The target is a class B acid phosphatase from Marinomonas sp.

Target sequence: DPKTPGTHKGYSTIDMTTAGMPADVKMISVADIQKELQGKAPFAVGFDIDDTTLFSTPVFYRGQQEFSPNGYSYLTNQDFWDKANCGWDAFSMPKNIAKELIAMHQERGDSIYFITGRTGSDCNFTTEYLKKTFDIKDMHDVIFAGSSRTEYTKTKYIKNNDIKIYYGDADGDIISARDAGAEGIRVMRAANSSYTPIPKNGIYGERVLKDSQY

Starting minibinder sequence: MRVEVEYDEETGEVTVRAFDDDTGEELSSSDFFVFIQVIPKNGKPKIIKVAVLYEADDDSLQKVESEIELN

The two are predicted to dock like this:
């Protein structure tokens, strides 16, 4: 009986898989990227973490409830970031699209970077968690770029590490990649992410990974 | 904690229920948080992944994962 006490309200999977697709989006698959790169020498690739590599709403929802209910000040609270970075990432759900992308790039011998807008902490948990979770053998430490209202903080890290492709869900990821001379490829944000509103995928003419919301 | 995931093909809705391991009783929705991922194939839901977060008796945060594959 779906009305039994303790049952959560359902999610519409149709909405979760179909929401927000604009016309004229250049949709690609991991296989398309793999085919394009066939025969090319290894190079550096980069990934955002939240909503790109990890469905991290469990961390950010909990952080908001604990540190700033109904508000956003938890995002400038170092105690929150220490919880997130030093253990709570284990409660995020790894995204399937990231598993596929990372496996494909690793098979090619590409260098794997993670660059996040998160504030950093004095611990290695996030790096170790990603390395273990995605079975990454030659992983660079996570780069905590922070965030800014006046500049795209990821651009310099993408440029300085010679990253050729940067995967991200946010507009800033696409812009940062292009400013650095790299291709930004859009990973779609899950419809049930706590980070709203969902970006308008393809708005800059960038390629968008199909079936990448999860 | 034991988690059951149900999918209603007519409505497209996912329902998550949780049960106490010791008593077998269904837990109140106020006792846990549910996070759902949907992996599509050909525009249709294919895999439903669920994470349930709760506070154990010692106030530690715990996670139970479950998934179902749809036809």
């Amino acid at each position: 009986d779906p009305k039994t006490p303790g049952t959560h309200k359902g999610y519409s999977t149709i909405d979760m898989t179909t929401a927000g697709m604009p016309a004229d989006v250049k949709m690609i698959s991991v296989a398309d990227i793999q085919k394009e790169l066939q025969g090319k020498a290894p190079f550096a690739v980069g990934f955002d973490i939240d909503d790109t590599t990890l469905f991290s709403t469990p961390v950010f929802y909990r952080g908001q409830q604990e540190f700033s209910p109904n508000g956003y000040s938890y995002l400038t609270n170092q105690d929150f970031w220490d919880k997130a970075n030093c253990g709570w990432d284990a409660f995020s759900m790894p995204k399937n699209i990231a598993k596929e992308l990372i496996a494909m790039h690793q098979e090619r011998g590409d260098s794997i970077y993670f660059i996040t807008g998160r504030t950093g902490s004095d611990c290695n948990f996030t790096t170790e968690y990603l390395k273990k979770t995605f079975d990454i053998k030659d992983m660079h430490d996570v780069i905590f770029a922070g965030s800014s209202r006046t500049e795209y903080t990821k651009t310099k890290y993408i440029k300085n590490n010679d990253i050729k492709i940067y995967y991200g869900d946010a507009d800033g990821d696409i812009i940062s990649a292009r400013d650095a001379g790299a291709e930004g490829i859009r990973v779609m944000r899950a419809a049930n992410s706590s980070y709203t509103p969902i970006p308008k995928n393809g708005i800059y003419g960038e390629r968008v990974l199909k079936d990448s919301q999860y | 904690m034991r988690v059951e995931v149900e999918y209603d093909e007519e409505t497209g809705e996912v329902t998550v229920r949780a049960f106490d391991d010791d008593t077998g009783e269904e837990l109140s929705s106020s006792d846990f948080f549910v996070f759902i991922q949907v992996i599509p194939k050909n525009g249709k839901p294919k895999i439903i992944k669920v994470a349930v977060l709760y506070e154990a008796d010692d106030d530690s945060l715990q996670k139970v994962e479950s998934e179902i594959e749809l036809n």

All structures and binding outcomes described here are computed predictions, not measurements.

The first variant is S28A/F33Q/I36V. In the starting binder, Ser28 has no steady contact, Phe33 rests on target Tyr61, and Ile36 lies against target Tyr11 while its backbone hydrogen-bonds to target Asn192. The variant is a slightly better predicted binder and becomes the working design. Gln33 stays on Tyr61, Val36 keeps both contacts and adds target Met16, and Ala28 grazes target Gly6. The backbones of binder Ser29 and Phe32 also bond to target His8. The small gain cannot be assigned to any one mutation.

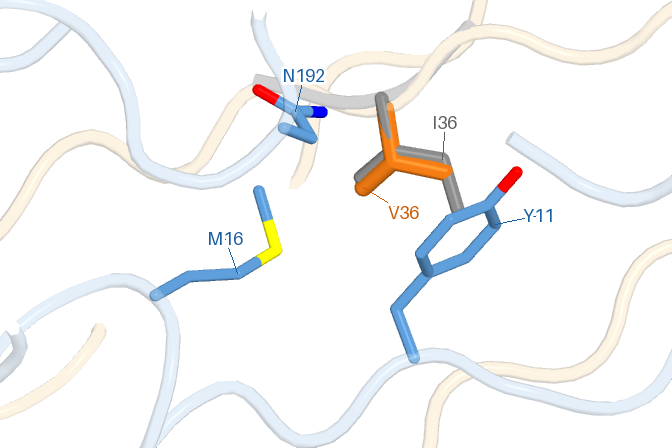
I36V, with the old side chain in gray, the new one in orange, and target Tyr11, Met16 and Asn192 in blue. Throughout, dashed lines are the polar contacts of just the one model drawn; the discussion ignores those that don't recur across predictions.

V34P replaces a valine in the binder's third strand that touches target His8 and makes a backbone hydrogen bond to target Tyr11. The mutation is predicted to be advantageous and is kept. Pro34 has no steady contact in this model, although neighboring Gln33 gains a hydrogen bond to target Tyr61. The contacts explain little, but proline may hold the backbone in a useful shape.

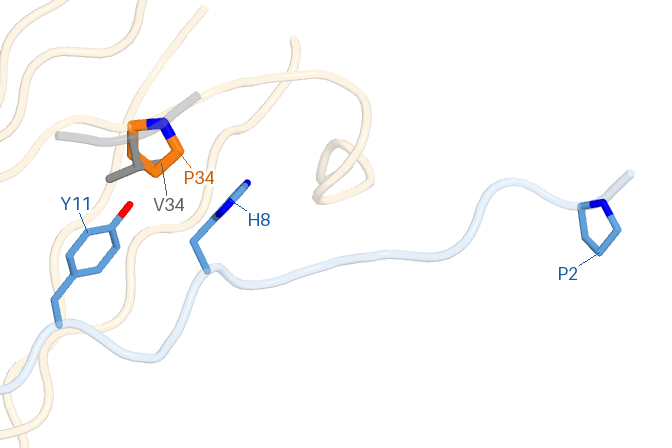
V34P with target Pro2, His8 and Tyr11.

In A51V/E55D/D59G, the outgoing Ala51 sits on target Met93, Glu55 forms a salt bridge with target Arg62, and Asp59 has no lasting partner. This is a better predicted binder, and all three mutations enter the working design. Val51 remains on Met93 and Asp55 keeps the bridge, while the binder shifts to bring its Ile39 and Pro40 against target Tyr214. Valine plausibly covers the nonpolar methionine more fully, though its contribution is not isolated.

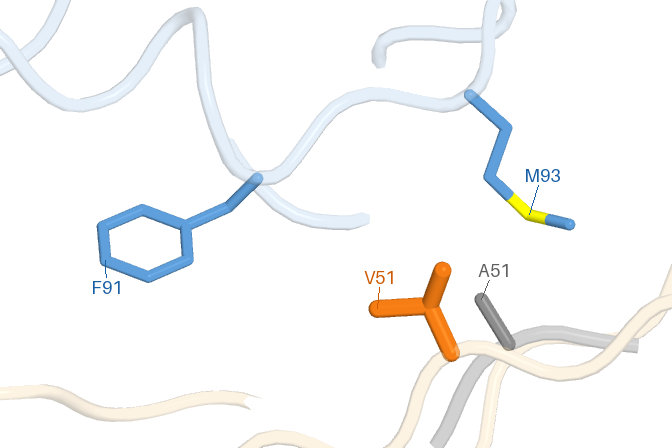
A51V beside target Phe91 and Met93.

Q37D changes a third-strand glutamine that lies against target Phe55 and Met93. It is predicted to be damaging, so Gln37 stays. The shorter aspartate reaches Met93 but not Phe55, and binder Ile39 leaves target Tyr214. A likely cost is placing a charged group, which prefers water, against a nonpolar patch.

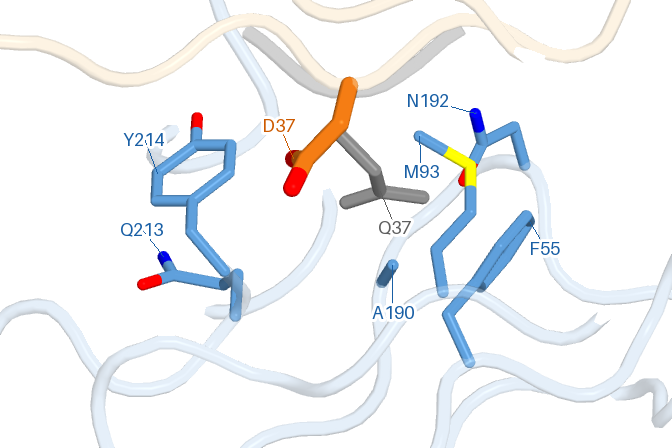
Q37D among target residues including Phe55, Met93, Asn192 and Tyr214.

I48V trims a fourth-strand isoleucine with no steady target contact. Predicted binding is about the same, and the working design is unchanged. Val48 also stays clear of the target, which probably explains why losing a methyl group matters little.

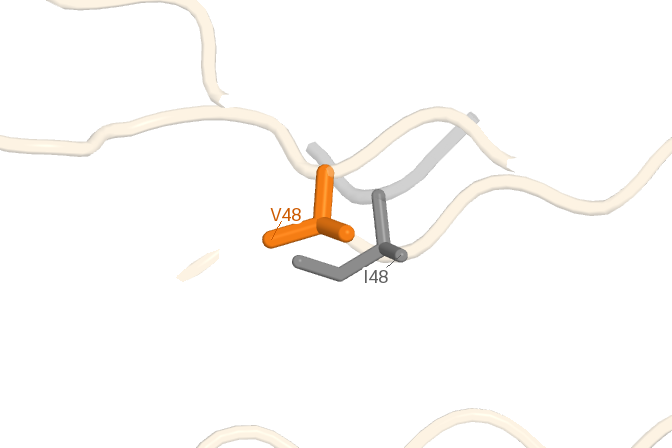
I48V, with no target residue near enough to be drawn.

V14G/L53I/Y54Q alters two strands. Binder Val14 only brushes target Thr7 and His8, Leu53 packs against target Pro58 and Phe91, and Tyr54 has no steady contact. The variant is a far poorer predicted binder and is dropped. It cannot be placed reliably on the target, so its contacts are unknown. Glycine may destabilize the second strand, or isoleucine may fit badly in the leucine's place.

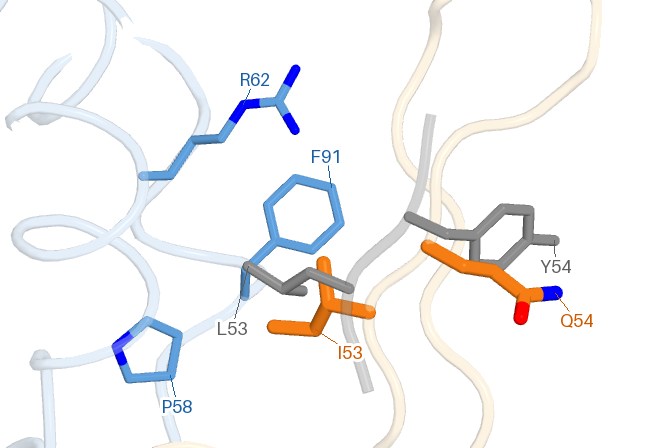
L53I/Y54Q with target Pro58, Arg62 and Phe91.

Q37D/P40V/V51I acts on binder Gln37, which touches target Phe55 and Met93; Pro40, which touches target Ile14 and Tyr214; and Val51, which also meets Met93. The combination is predicted to be tolerated, with no clear gain, and is not adopted. In a shifted pose, Asp37 meets target Met93 and Tyr214, Val40 meets target Thr17 and Asp211, and Ile51 spans target Pro58 and Met93. Since Q37D alone is unfavorable, one or both companions appear to compensate, perhaps through added nonpolar packing.

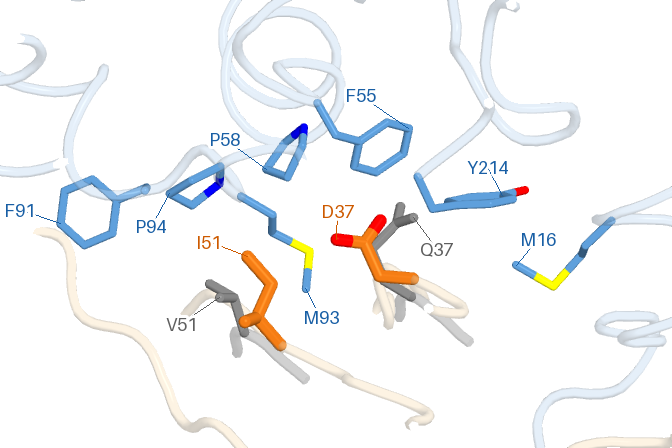
Q37D/V51I with target residues including Phe55, Pro58, Met93 and Tyr214.

F35H/Q37E/D55E changes three interface residues. Binder Phe35 lies across target Thr57, Pro58 and Tyr61, Gln37 meets target Phe55 and Met93, and Asp55 pairs with target Arg62. The set is predicted to be severely damaging and is discarded. No dependable bound arrangement emerges. Glutamate at position 55 makes the salt bridge in the starting design, so suspicion falls more on the polar histidine and the new charge at 37, both at sites facing largely nonpolar surface.

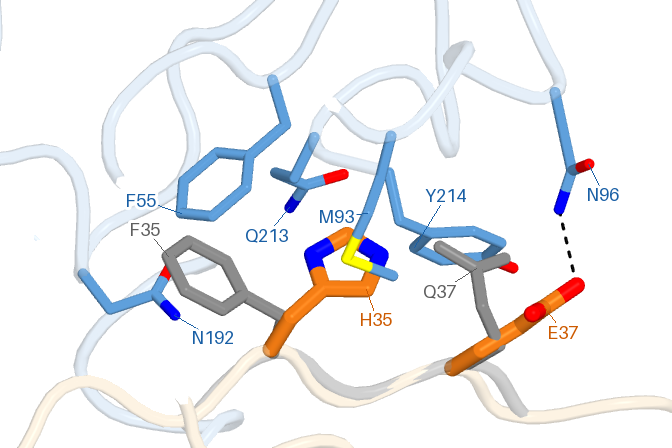
F35H/Q37E, with the old binder laid onto the new pose, near target residues including Phe55, Met93 and Tyr214.

L61T shortens a fifth-strand leucine nestled against target Arg62, Trp88 and Phe91. The result is a poorer predicted binder, and Leu61 is retained. The pose shifts, and Thr61 keeps Arg62 and Phe91, even hydrogen-bonding to the arginine, but loses Trp88. The new bond apparently does not make up for leucine's broader hydrophobic contact with the aromatic rings.

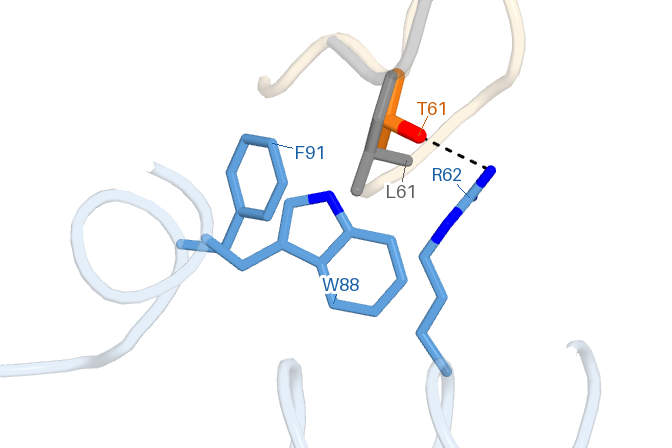
L61T beside target Arg62, Trp88 and Phe91.

With Q33F/Q37H/L53M, the binder exchanges Gln33 on target Tyr61, Gln37 on target Phe55 and Met93, and Leu53 on target Pro58 and Phe91. Together these mutations are predicted to be damaging, and none is kept. All those contacts survive, while His37 adds target Tyr214 and a hydrogen bond to target Asn192, and Met53 adds target Arg62. The contacts do not explain the decline, a reminder that touching more residues need not mean fitting better.

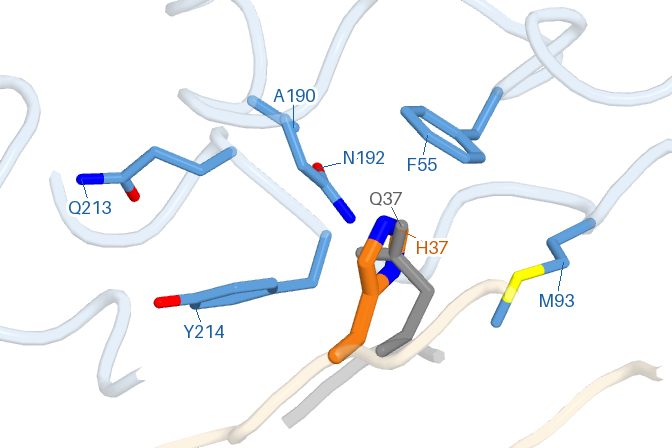
Q37H with target residues including Phe55, Met93, Asn192 and Tyr214.

V16H/V51W/D55A replaces binder Val16, which just reaches target Gly6, along with Val51 on target Met93 and Asp55, the partner of target Arg62. This variant is a much poorer predicted binder and is set aside. His16 packs and hydrogen-bonds with target His8, and Trp51 spreads over target Phe91, Ser92 and Met93. However, Ala55 cannot form the salt bridge, and binder Leu53 loses Phe91. The missing charge pair and crowding by tryptophan are both plausible causes.

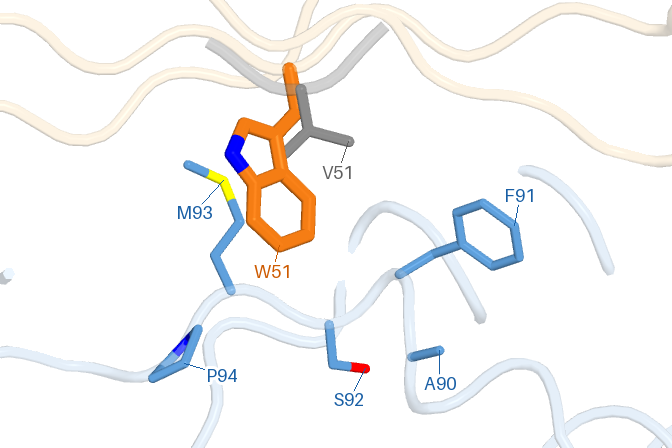
V51W beside the target stretch from Ala90 to Pro94.

F32Y/V38I/I39V makes three conservative swaps. Binder Phe32, in a loop, rests on target Gly6, while in the third strand Val38 skims target Thr13 and Ile39 meets target Tyr214. The trio is predicted to be advantageous and joins the working design. Tyr32 hydrogen-bonds to the Gly6 backbone and engages target His8, Ile38 fits against target Thr13, Met16 and Tyr214, and Val39 touches target Asn96. Binder Tyr7 and Gly12 also regain hydrogen bonds to Thr13. The added hydroxyl at 32 and fuller packing at 38 may both contribute.

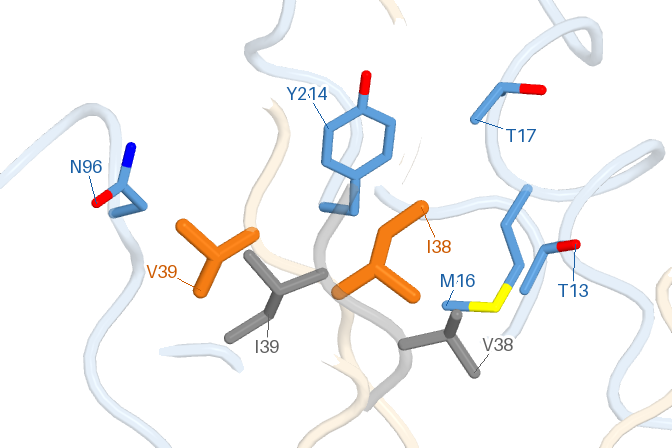
V38I/I39V with target Thr13, Met16, Thr17, Asn96 and Tyr214.

E69P affects a glutamate near the binder's C-terminus that has no steady target partner. Proline is predicted to be tolerated but offers no clear benefit, so Glu69 remains. Pro69 makes no steady contact either, and the position is probably too peripheral to matter much.

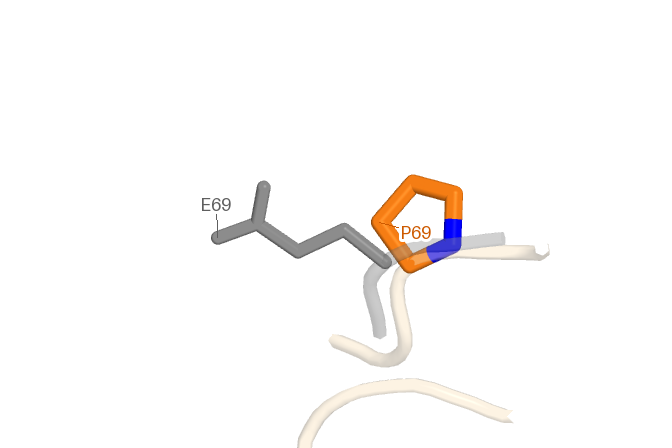
E69P, with no target residue within drawing distance.

S29P/A56G/E69P combines that mutation with two others. Of the old residues, only loop residue Ser29 engages the target, touching its Gly6 and His8 and making a backbone hydrogen bond to the latter. The variant is a poorer predicted binder and is not carried forward. Pro29 keeps that bond and lies along target Thr4 to His8, but binder Tyr32 loses its bond to Gly6. Gly56 and Pro69 have no steady contacts. As E69P alone is neutral, the cost may come from the altered loop or from glycine loosening the fourth strand.

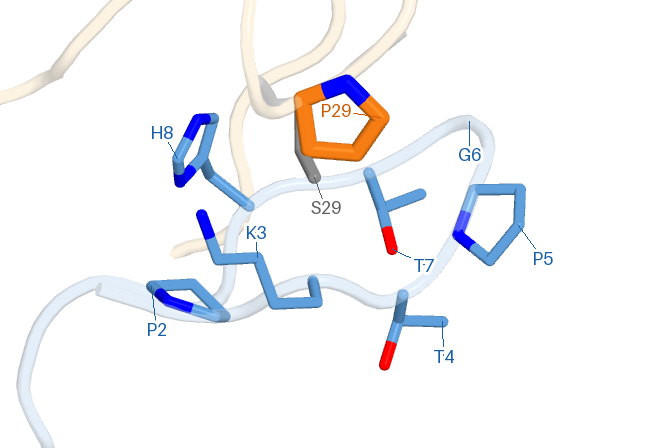
S29P alongside target Pro2 through His8.

D22E/S29P/I47E again replaces binder Ser29 beside target Gly6 and His8, now together with Asp22 and Ile47, neither of which holds a target contact. Predicted binding is essentially unchanged, and the working design stands. Pro29 meets target Lys3, Thr4, Pro5 and His8, while binder Tyr32 loses its hydrogen bonds to Gly6 and His8. Proline thus seems to trade one set of contacts for another. This points tentatively to A56G in the preceding variant, although the companion mutations differ.

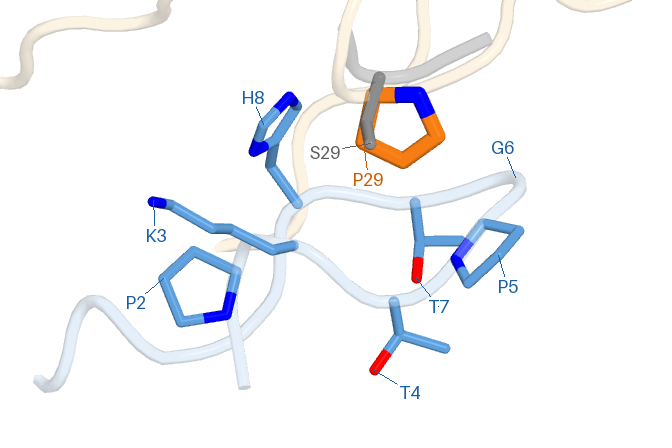
S29P in D22E/S29P/I47E, with target Pro2 through His8.

V36Y puts an aromatic ring where binder Val36 packs against target Tyr11 and Met16 and bonds through its backbone to target Asn192. The mutation is predicted to be tolerated, without improvement, and is not kept. Tyr36 retains the backbone bond but now lies against target Gly6 and Asn192, hydrogen-bonding to the Gly6 backbone. The binder shifts, gaining contacts with target Thr7 as its Tyr7 and Gly12 lose bonds to target Thr13. These changes seem to cancel.

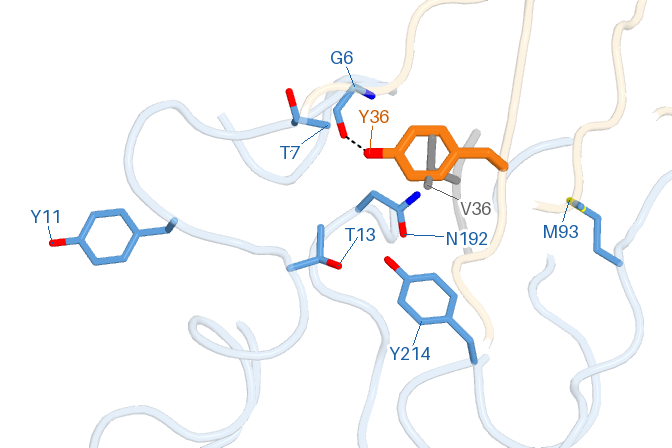
V36Y among target residues including Gly6, Tyr11, Thr13 and Asn192.

The best design overall is the working design reached with F32Y/V38I/I39V. It carries S28A/F32Y/F33Q/V34P/I36V/V38I/I39V/A51V/E55D/D59G, has a confidently modelled interface, and is a far better predicted binder than the starting design.

Final sequence: MRVEVEYDEETGEVTVRAFDDDTGEELASSDYQPFVQIVPKNGKPKIIKVVVLYDADDGSLQKVESEIELN

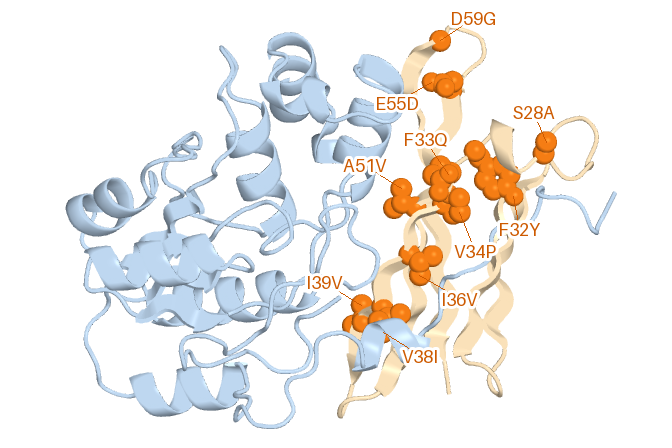
The final complex, with the target in pale blue, the binder in pale orange, and side chains that differ from the start as orange spheres.

The predictions favor a binder whose third strand lays uncharged, mostly nonpolar side chains along the target. Binder Phe35 covers target Thr57, Pro58 and Tyr61; Val36 meets target Tyr11 and Met16; a neutral Gln37 lies on target Phe55, Met93 and Tyr214; and Ile38 reaches target Thr13, Met16 and Tyr214. Proline is favored at binder position 34, the only gain traced to a single mutation.

On the adjoining strands, the models favor medium-sized aliphatic residues: Val51 on target Met93, Leu53 on target Pro58 and Phe91, and Leu61 on target Trp88 and Phe91. An acidic residue at binder position 55 pairs with target Arg62. Near the target's N-terminus, the favored design relies more on hydrogen bonds, with binder Gly12, Val14 and Val16 pairing backbone to backbone with target Thr13, Tyr11 and His8, supported by binder Tyr7 and Tyr32.

The clearest things to avoid, each predicted to be damaging alone, are aspartate at binder position 37 and threonine at 61. Histidine at 35, tryptophan at 51, loss of the acid at 55, and glycine at strand positions 14 or 56 also merit caution, though each appears only alongside other mutations. Across these predictions, extra contacts are a poor guide by themselves, and the favored designs preserve the nonpolar packing and the salt bridge together.